Q: The target is a bacterial DUF3718 domain-containing protein, possibly a single domain of it: MKVILFLVISGISNGSDEAFNYQLQKEYTDTKECVQASIIMRKVLRAEDNLQARETDVFAHCEISKEGLNAEEYSQESNKIRRLEKFYTTTKW

The starting binder is a nanobody, numbered sequentially along its chain: QVQLQESGGGLVQAGGSLRLSCAVSGITVSDAHMYWYRQAPGKQRELVAIITDIGLEFYADSAKGRFTISRDNTKNTVYLQMDNLKPEDTAVYYCNARRGGVSYWGQGTQVTVSS

The two are predicted to dock like this:
Amino acid sequence: MKVILFLVISGISNGSDEAFNYQLQKEYTDTKECVQASIIMRKVLRAEDNLQARETDVFAHCEISKEGLNAEEYSQESNKIRRLEKFYTTTKW
Amino acid sequence: QVQLQESGGGLVQAGGSLRLSCAVSGITVSDAHMYWYRQAPGKQRELVAIITDIGLEFYADSAKGRFTISRDNTKNTVYLQMDNLKPEDTAVYYCNARRGGVSYWGQGTQVTVSS
Repeated sequence: MKVILFLVISGISNGSDEAFNYQLQKEYTDTKECVQASIIMRKVLRAEDNLQARETDVFAHCEISKEGLNAEEYSQESNKIRRLEKFYTTTKW
Repeated sequence: QVQLQESGGGLVQAGGSLRLSCAVSGITVSDAHMYWYRQAPGKQRELVAIITDIGLEFYADSAKGRFTISRDNTKNTVYLQMDNLKPEDTAVYYCNARRGGVSYWGQGTQVTVSS
């Protein structure tokens, strides 16, 4: 099973006043690892980027690949991601 | 003083490979988020790859499967291995370090991919 962490880094450059939106990804085989990494990366990257740009945001989200899953399997795995995100966002770990 | 020095660029035929290096002094690469950007003439600069301070690697869709970012902490150096190069990869490649809210840039290295 393939889970993809999508990472989006956006903002407005203080030097050029140009908007940027960078989209990157990393593959995982374990849903829990992906969700944990997404929460960590939001914290880590937000803390480091505040001085070079304004209106900066770091978005990180895990998605299950649809390949090899029927609609019910995909929905169940996607709901698992949402439950893990809520759990790790609200629980110290 | 913090300095970033890129090297390894040049002219290569399509399908070829290059390894870019970014030698860093003044900060420790494993304490920073390390980035490779590129900018082609007339285009907006784009982020190609990240290796975070905790060692996670992320790639833009255009680089996925062809490029590999890495670091050697003993040499305080970051690499970009570029395989299966295409003419659209032609650009100036910049190394960037971000640590403690401060951004440091190299001068760039030219990569030219001929068809």

A: All structures and binding effects discussed here are computed, not measured.

Q: The first variant is E57M/R99K. Binder E57 in CDR2 grazes target Q25 and K26, and R99 in CDR3 grazes target E48. Is the predicted effect on affinity enhancing, neutral or detrimental?

A: Strongly detrimental, and no reliable bound pose emerges. Methionine removes a negative charge near target K26, which may matter, but the two mutations cannot be separated here. The starting design remains the baseline.

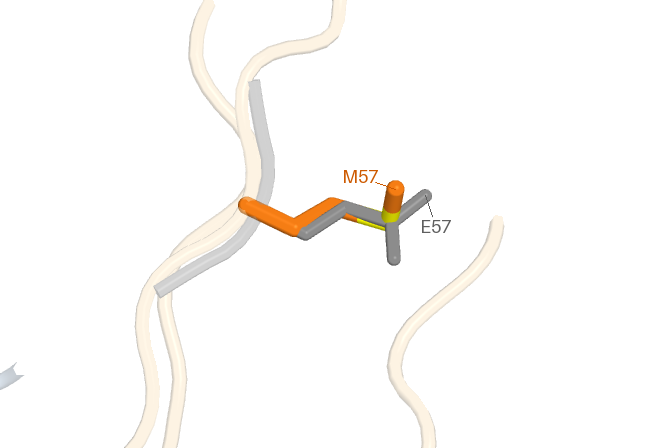
E57M overlaid on the baseline pose, with old side chains gray, new ones orange and target residues blue, though none is near enough to appear here. Only one of the repeated predictions is pictured each time, with dashes for its possible hydrogen bonds; the text follows the consensus of the predictions, so the two can differ.

Q: Binder S103 in CDR3 rests against target Q52. Is S103K predicted to bind better, worse or the same?

A: Far worse, with no convincing placement on the target. A long, charged lysine may not fit where the small serine meets this loop.

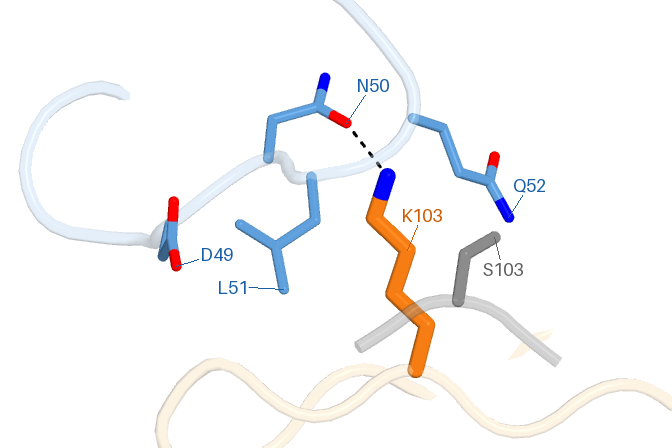
S103K beside target D49, N50, L51 and Q52.

Q: Binder Y35 in CDR1 only brushes target L45. Does Y35D do anything to predicted binding?

A: Yes, it weakens it greatly, and the pose becomes uncertain. Losing the aromatic ring and putting a charge beside a leucine could both be costly.

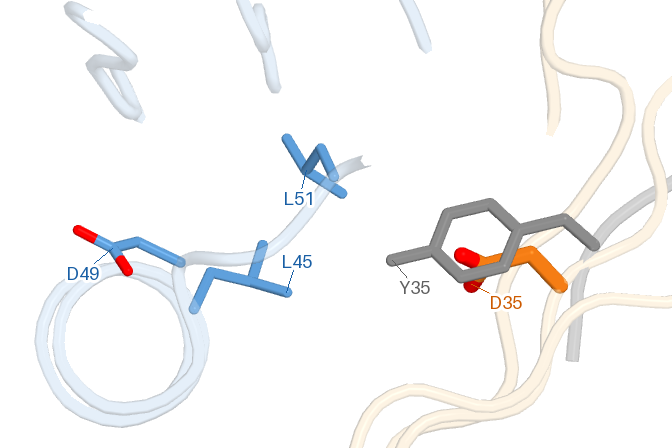
Y35D with target L45, D49 and L51.

Q: Binder I54 in CDR2 lightly touches target I40. Will I54F let the modelled binder engage more strongly?

A: No, much less strongly, and it has no dependable pose. Phenylalanine is still hydrophobic, so its bulk or shape is the likelier problem against this helix.

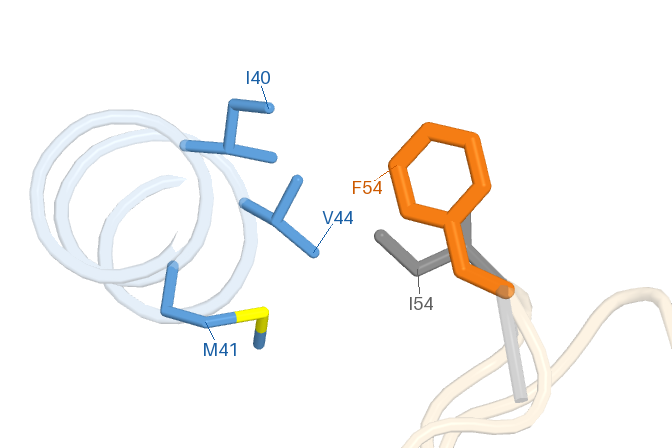
I54F overlaid on the baseline pose, near target I40, M41 and V44.

Q: Binder E57 skims target Q25 and K26, while V102 in CDR3 has no lasting target contact. How does E57D/V102I look for binding?

A: Promising: predicted binding improves, and this becomes the baseline. D57 forms a salt bridge with target K26, while I102 still makes no consistent contact and binder I50 loosens from target L24. The shorter acid plausibly positions its charge better, though neither mutation is tested alone.

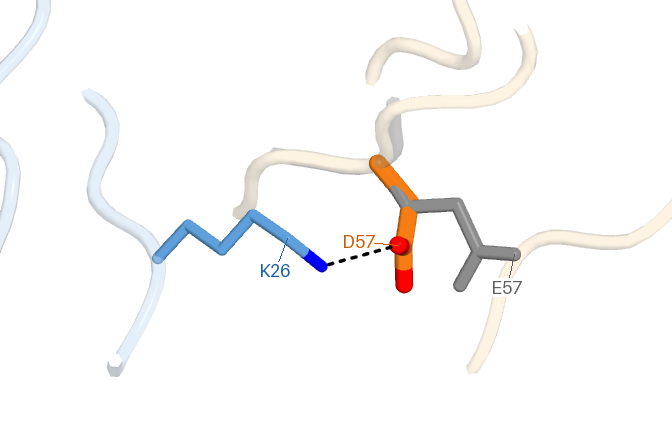
E57D with target K26.

Q: Binder L56 in CDR2 lies against target M41. Might L56A be expected to bind more poorly?

A: Yes, much poorer binding is expected, with no well-defined pose. Alanine probably cannot reach the methionine, leaving a gap in the hydrophobic packing.

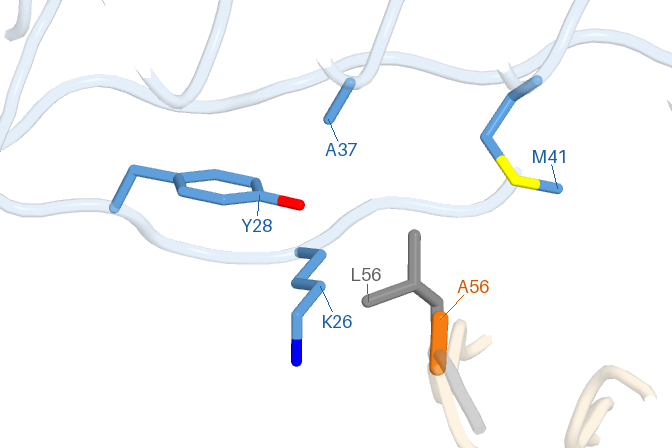
L56A overlaid on the baseline pose, among target K26, Y28, A37 and M41.

Q: Binder I50 in CDR2 now just grazes target L24 and L45. How would you classify the predicted effect of I50V?

A: Strongly detrimental. V50 still brushes target L24 but no longer L45, and binder D57 gains packing against target K26. The missing methyl group may help fill the space between the leucines, although such faint contacts hardly explain so large a drop.

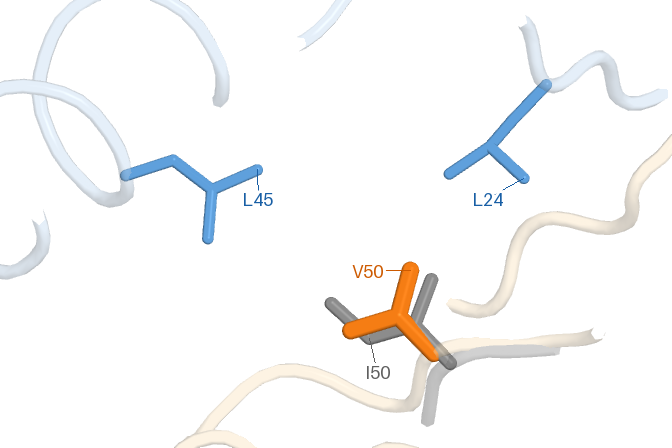
I50V with target L24 and L45.

Q: Binder Y59 in CDR2 shares a backbone-to-backbone hydrogen bond with target Q25. Is Y59D better, worse or the same in the predictions?

A: Worse. That bond survives, but target Q25 loses its hydrogen bond from binder K64 and its packing with F58. Binder H33 shifts from target L45 to V44, while binder I50 and I54 settle against target L24 and I40, respectively. The tyrosine may help organize its neighbours around Q25.

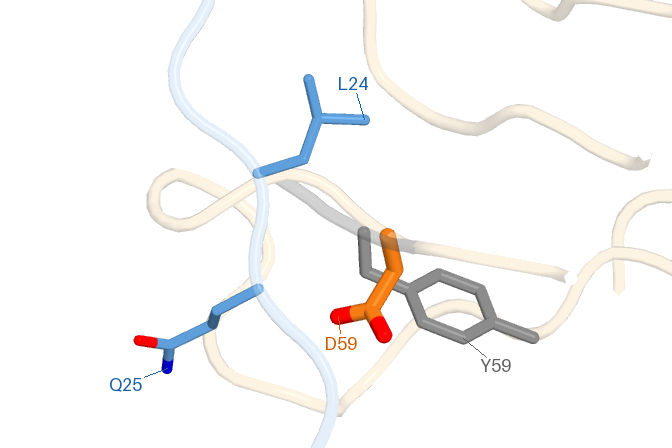
Y59D beside target L24 and Q25.

Q: In this baseline, binder Y35 makes glancing contact with target L45 and E48. Does Y35I affect computed binding at all?

A: Yes, it weakens it sharply, leaving no trustworthy pose. Since both an acid and an aliphatic residue fare badly, tyrosine's ring or hydroxyl seems important, perhaps in supporting the binder's own surface.

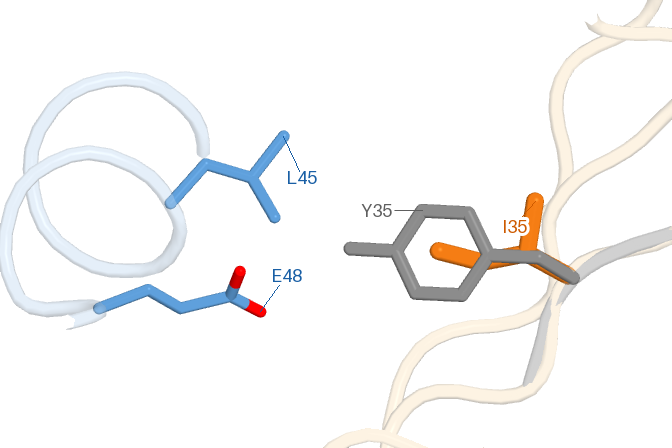
Y35I overlaid on the baseline pose, near target L45 and E48.

Q: Binder Y59 has its backbone bond to target Q25, and G101 in CDR3 brushes target D49 and L51. Will Y59F/G101Y engage the target more strongly?

A: No, it is predicted to engage less strongly. F59 keeps the backbone bond, and Y101 packs against and hydrogen-bonds to target E48. Binder H33 loses E48 but gains target V44, and binder I50 regains target L24. The new tyrosine may simply displace H33, but either mutation could be responsible.

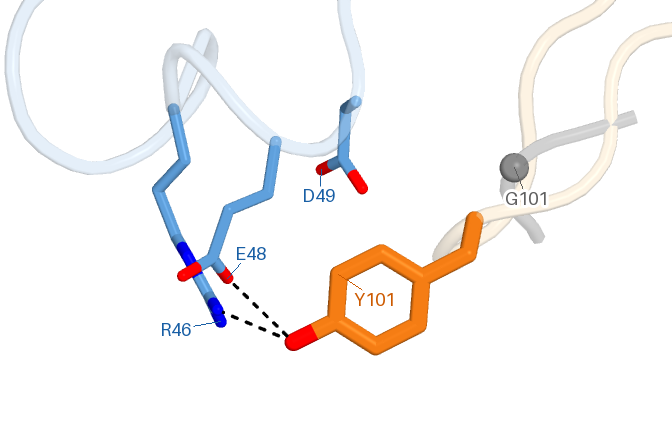
G101Y with target R46, E48 and D49.

Q: How does G101S look, replacing only that binder glycine at the edge of target D49 and L51?

A: Poor; predicted binding deteriorates. S101 finds no stable contact, and binder S103 loses a hydrogen bond to target Q52, although binder H33 and I50 again gain packing on target V44 and L24. Both variants replacing this glycine suffer, so CDR3 may need its flexibility or small size.

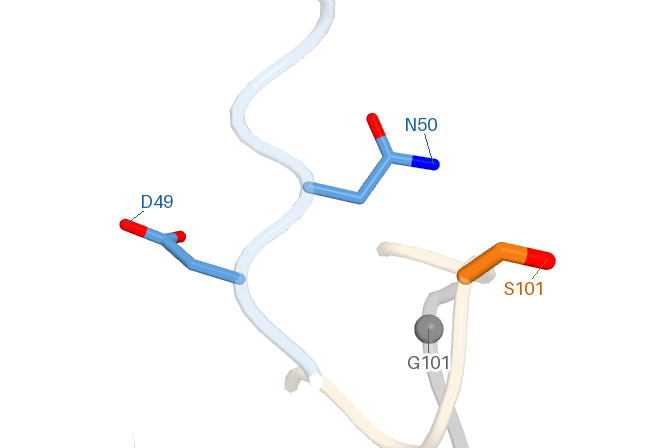
G101S near target D49 and N50.

Q: Might I50E be expected to bind more poorly, given binder I50's light contact with target L24 and L45?

A: Yes, far poorer binding is expected, and no credible pose is found. Burying a carboxylate among leucines is probably expensive. Together with the valine result, this suggests the site needs both nonpolar character and enough bulk.

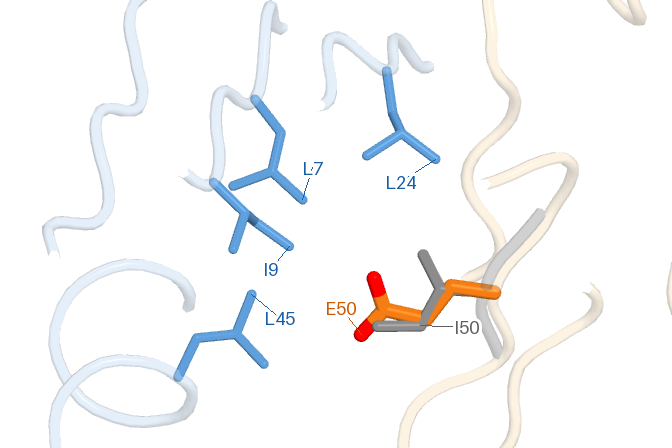
I50E overlaid on the baseline pose, among target L7, I9, L24 and L45.

Q: Binder I54 skims target I40 and M41, and D57 forms the salt bridge with target K26. Is I54L/D57I predicted to be enhancing, neutral or detrimental?

A: Severely detrimental, with the pose unresolved. Isoleucine at 57 cannot form a salt bridge, and leucine changes the shape at 54, where phenylalanine also fares badly. Either or both could explain the loss.

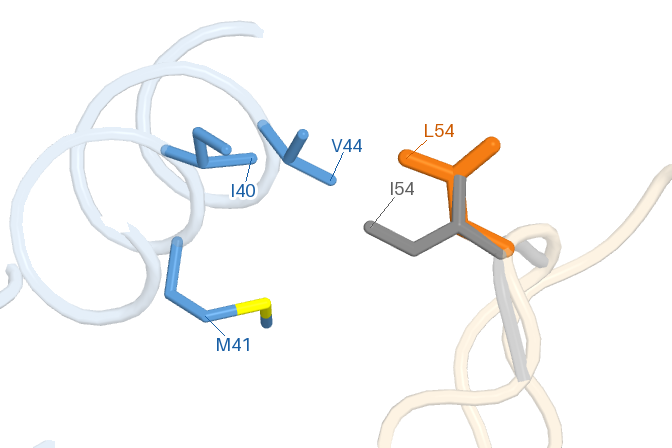
I54L overlaid on the baseline pose, near target I40, M41 and V44.

Q: Binder F58 in CDR2 packs against target L5, L7, L24, Q25, K26 and M41. Is F58V predicted to be better, worse or the same?

A: Far better, and it becomes the baseline. V58 keeps only target L24, Q25 and M41. However, binder H33 now packs against target V44 and hydrogen-bonds to its backbone, and binder I50 packs against target L24. The large ring may have propped the surfaces apart, whereas valine lets its neighbours seat closely.

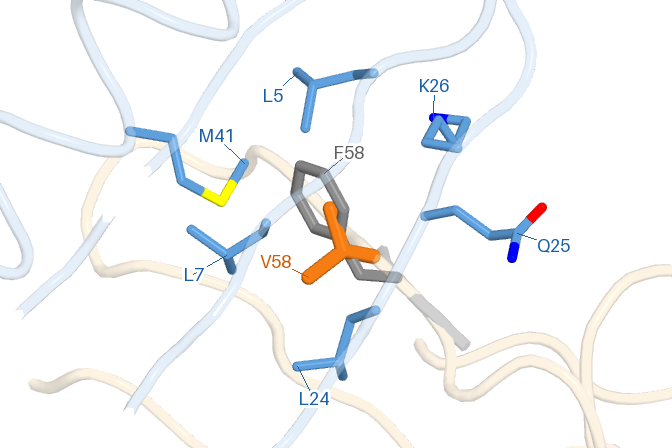
F58V among target L5, L7, L24, Q25, K26 and M41.

Q: Binder D57 packs and pairs its charge with target K26, while R98 in CDR3 packs against and hydrogen-bonds to target N50. Does D57Y/R98K change predicted binding?

A: Yes, it weakens it drastically, and no pose can be trusted. Tyrosine gives up the salt bridge, and lysine lacks arginine's broad hydrogen-bonding group. Their shares of the loss are unknown.

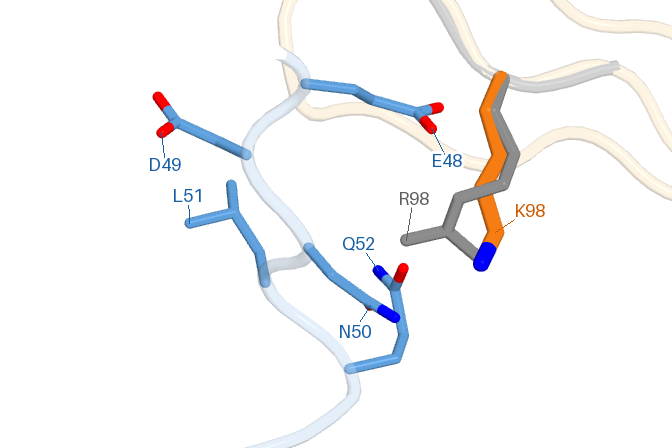
R98K overlaid on the baseline pose, beside target E48, D49, N50, L51 and Q52.

Q: Binder R99 only grazes target E48. Will R99K alone let the binder engage more strongly?

A: No, about as strongly in the prediction, so the baseline stands. K99 keeps the positive charge and the same faint contact. This points to E57M as the likelier cause of the E57M/R99K loss, although the baseline has changed since then.

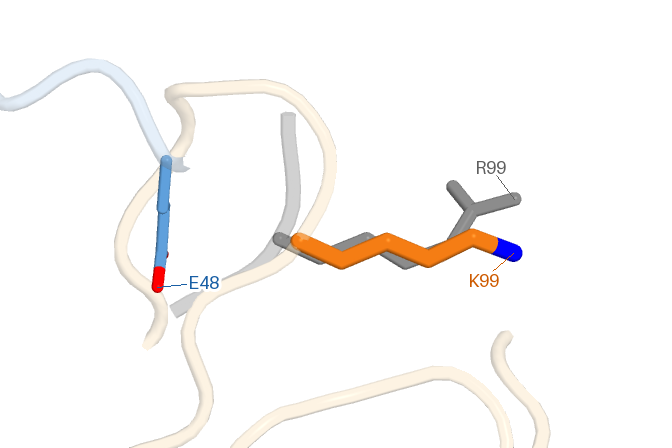
R99K with target E48.

Q: Which design comes out best overall?

A: The one carrying E57D/F58V/V102I, which has a confidently modelled interface and is predicted to bind far better than the start: QVQLQESGGGLVQAGGSLRLSCAVSGITVSDAHMYWYRQAPGKQRELVAIITDIGLDVYADSAKGRFTISRDNTKNTVYLQMDNLKPEDTAVYYCNARRGGISYWGQGTQVTVSS

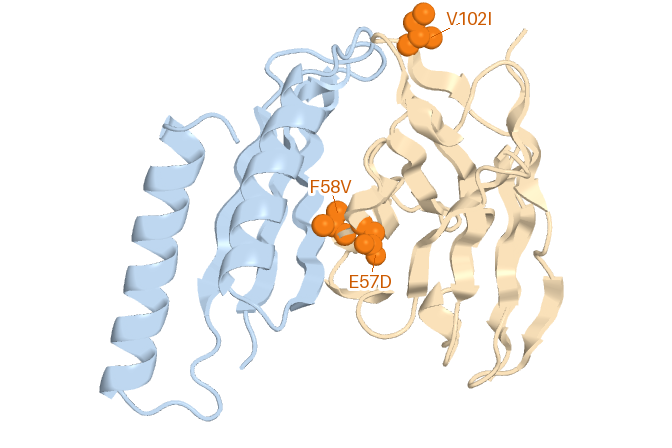
The final complex, with the target pale blue, the binder pale orange and the side chains that differ from the start as orange spheres.

Q: What does this target want from a binder?

A: The predictions favor a closely fitted, largely hydrophobic CDR2. Binder T52, I54 and L56 cover the target helix bearing A37, I40, M41, V44 and L45, helped by H33 from CDR1. Binder I50 and a compact V58 meet target L24, while framework Y37 and L47 rest on target Y22. Shape matters here: the smaller residue is favored at 58, but shrinking 50 or 56, or enlarging 54, is heavily penalized.

Polar contacts border this patch. The predictions favor a short acid at binder 57 facing target K26, and every variant lacking an acid there does badly, though each carries another mutation. Target Q25 hydrogen-bonds with binder D61, K64 and the backbone of Y59, and target N50 with binder R98.

They also favor keeping the binder's tyrosines at 35 and 59 and glycine at 101, while 99 accepts arginine or lysine. Avoid acids at 35, 50 and 59, and lysine at 103.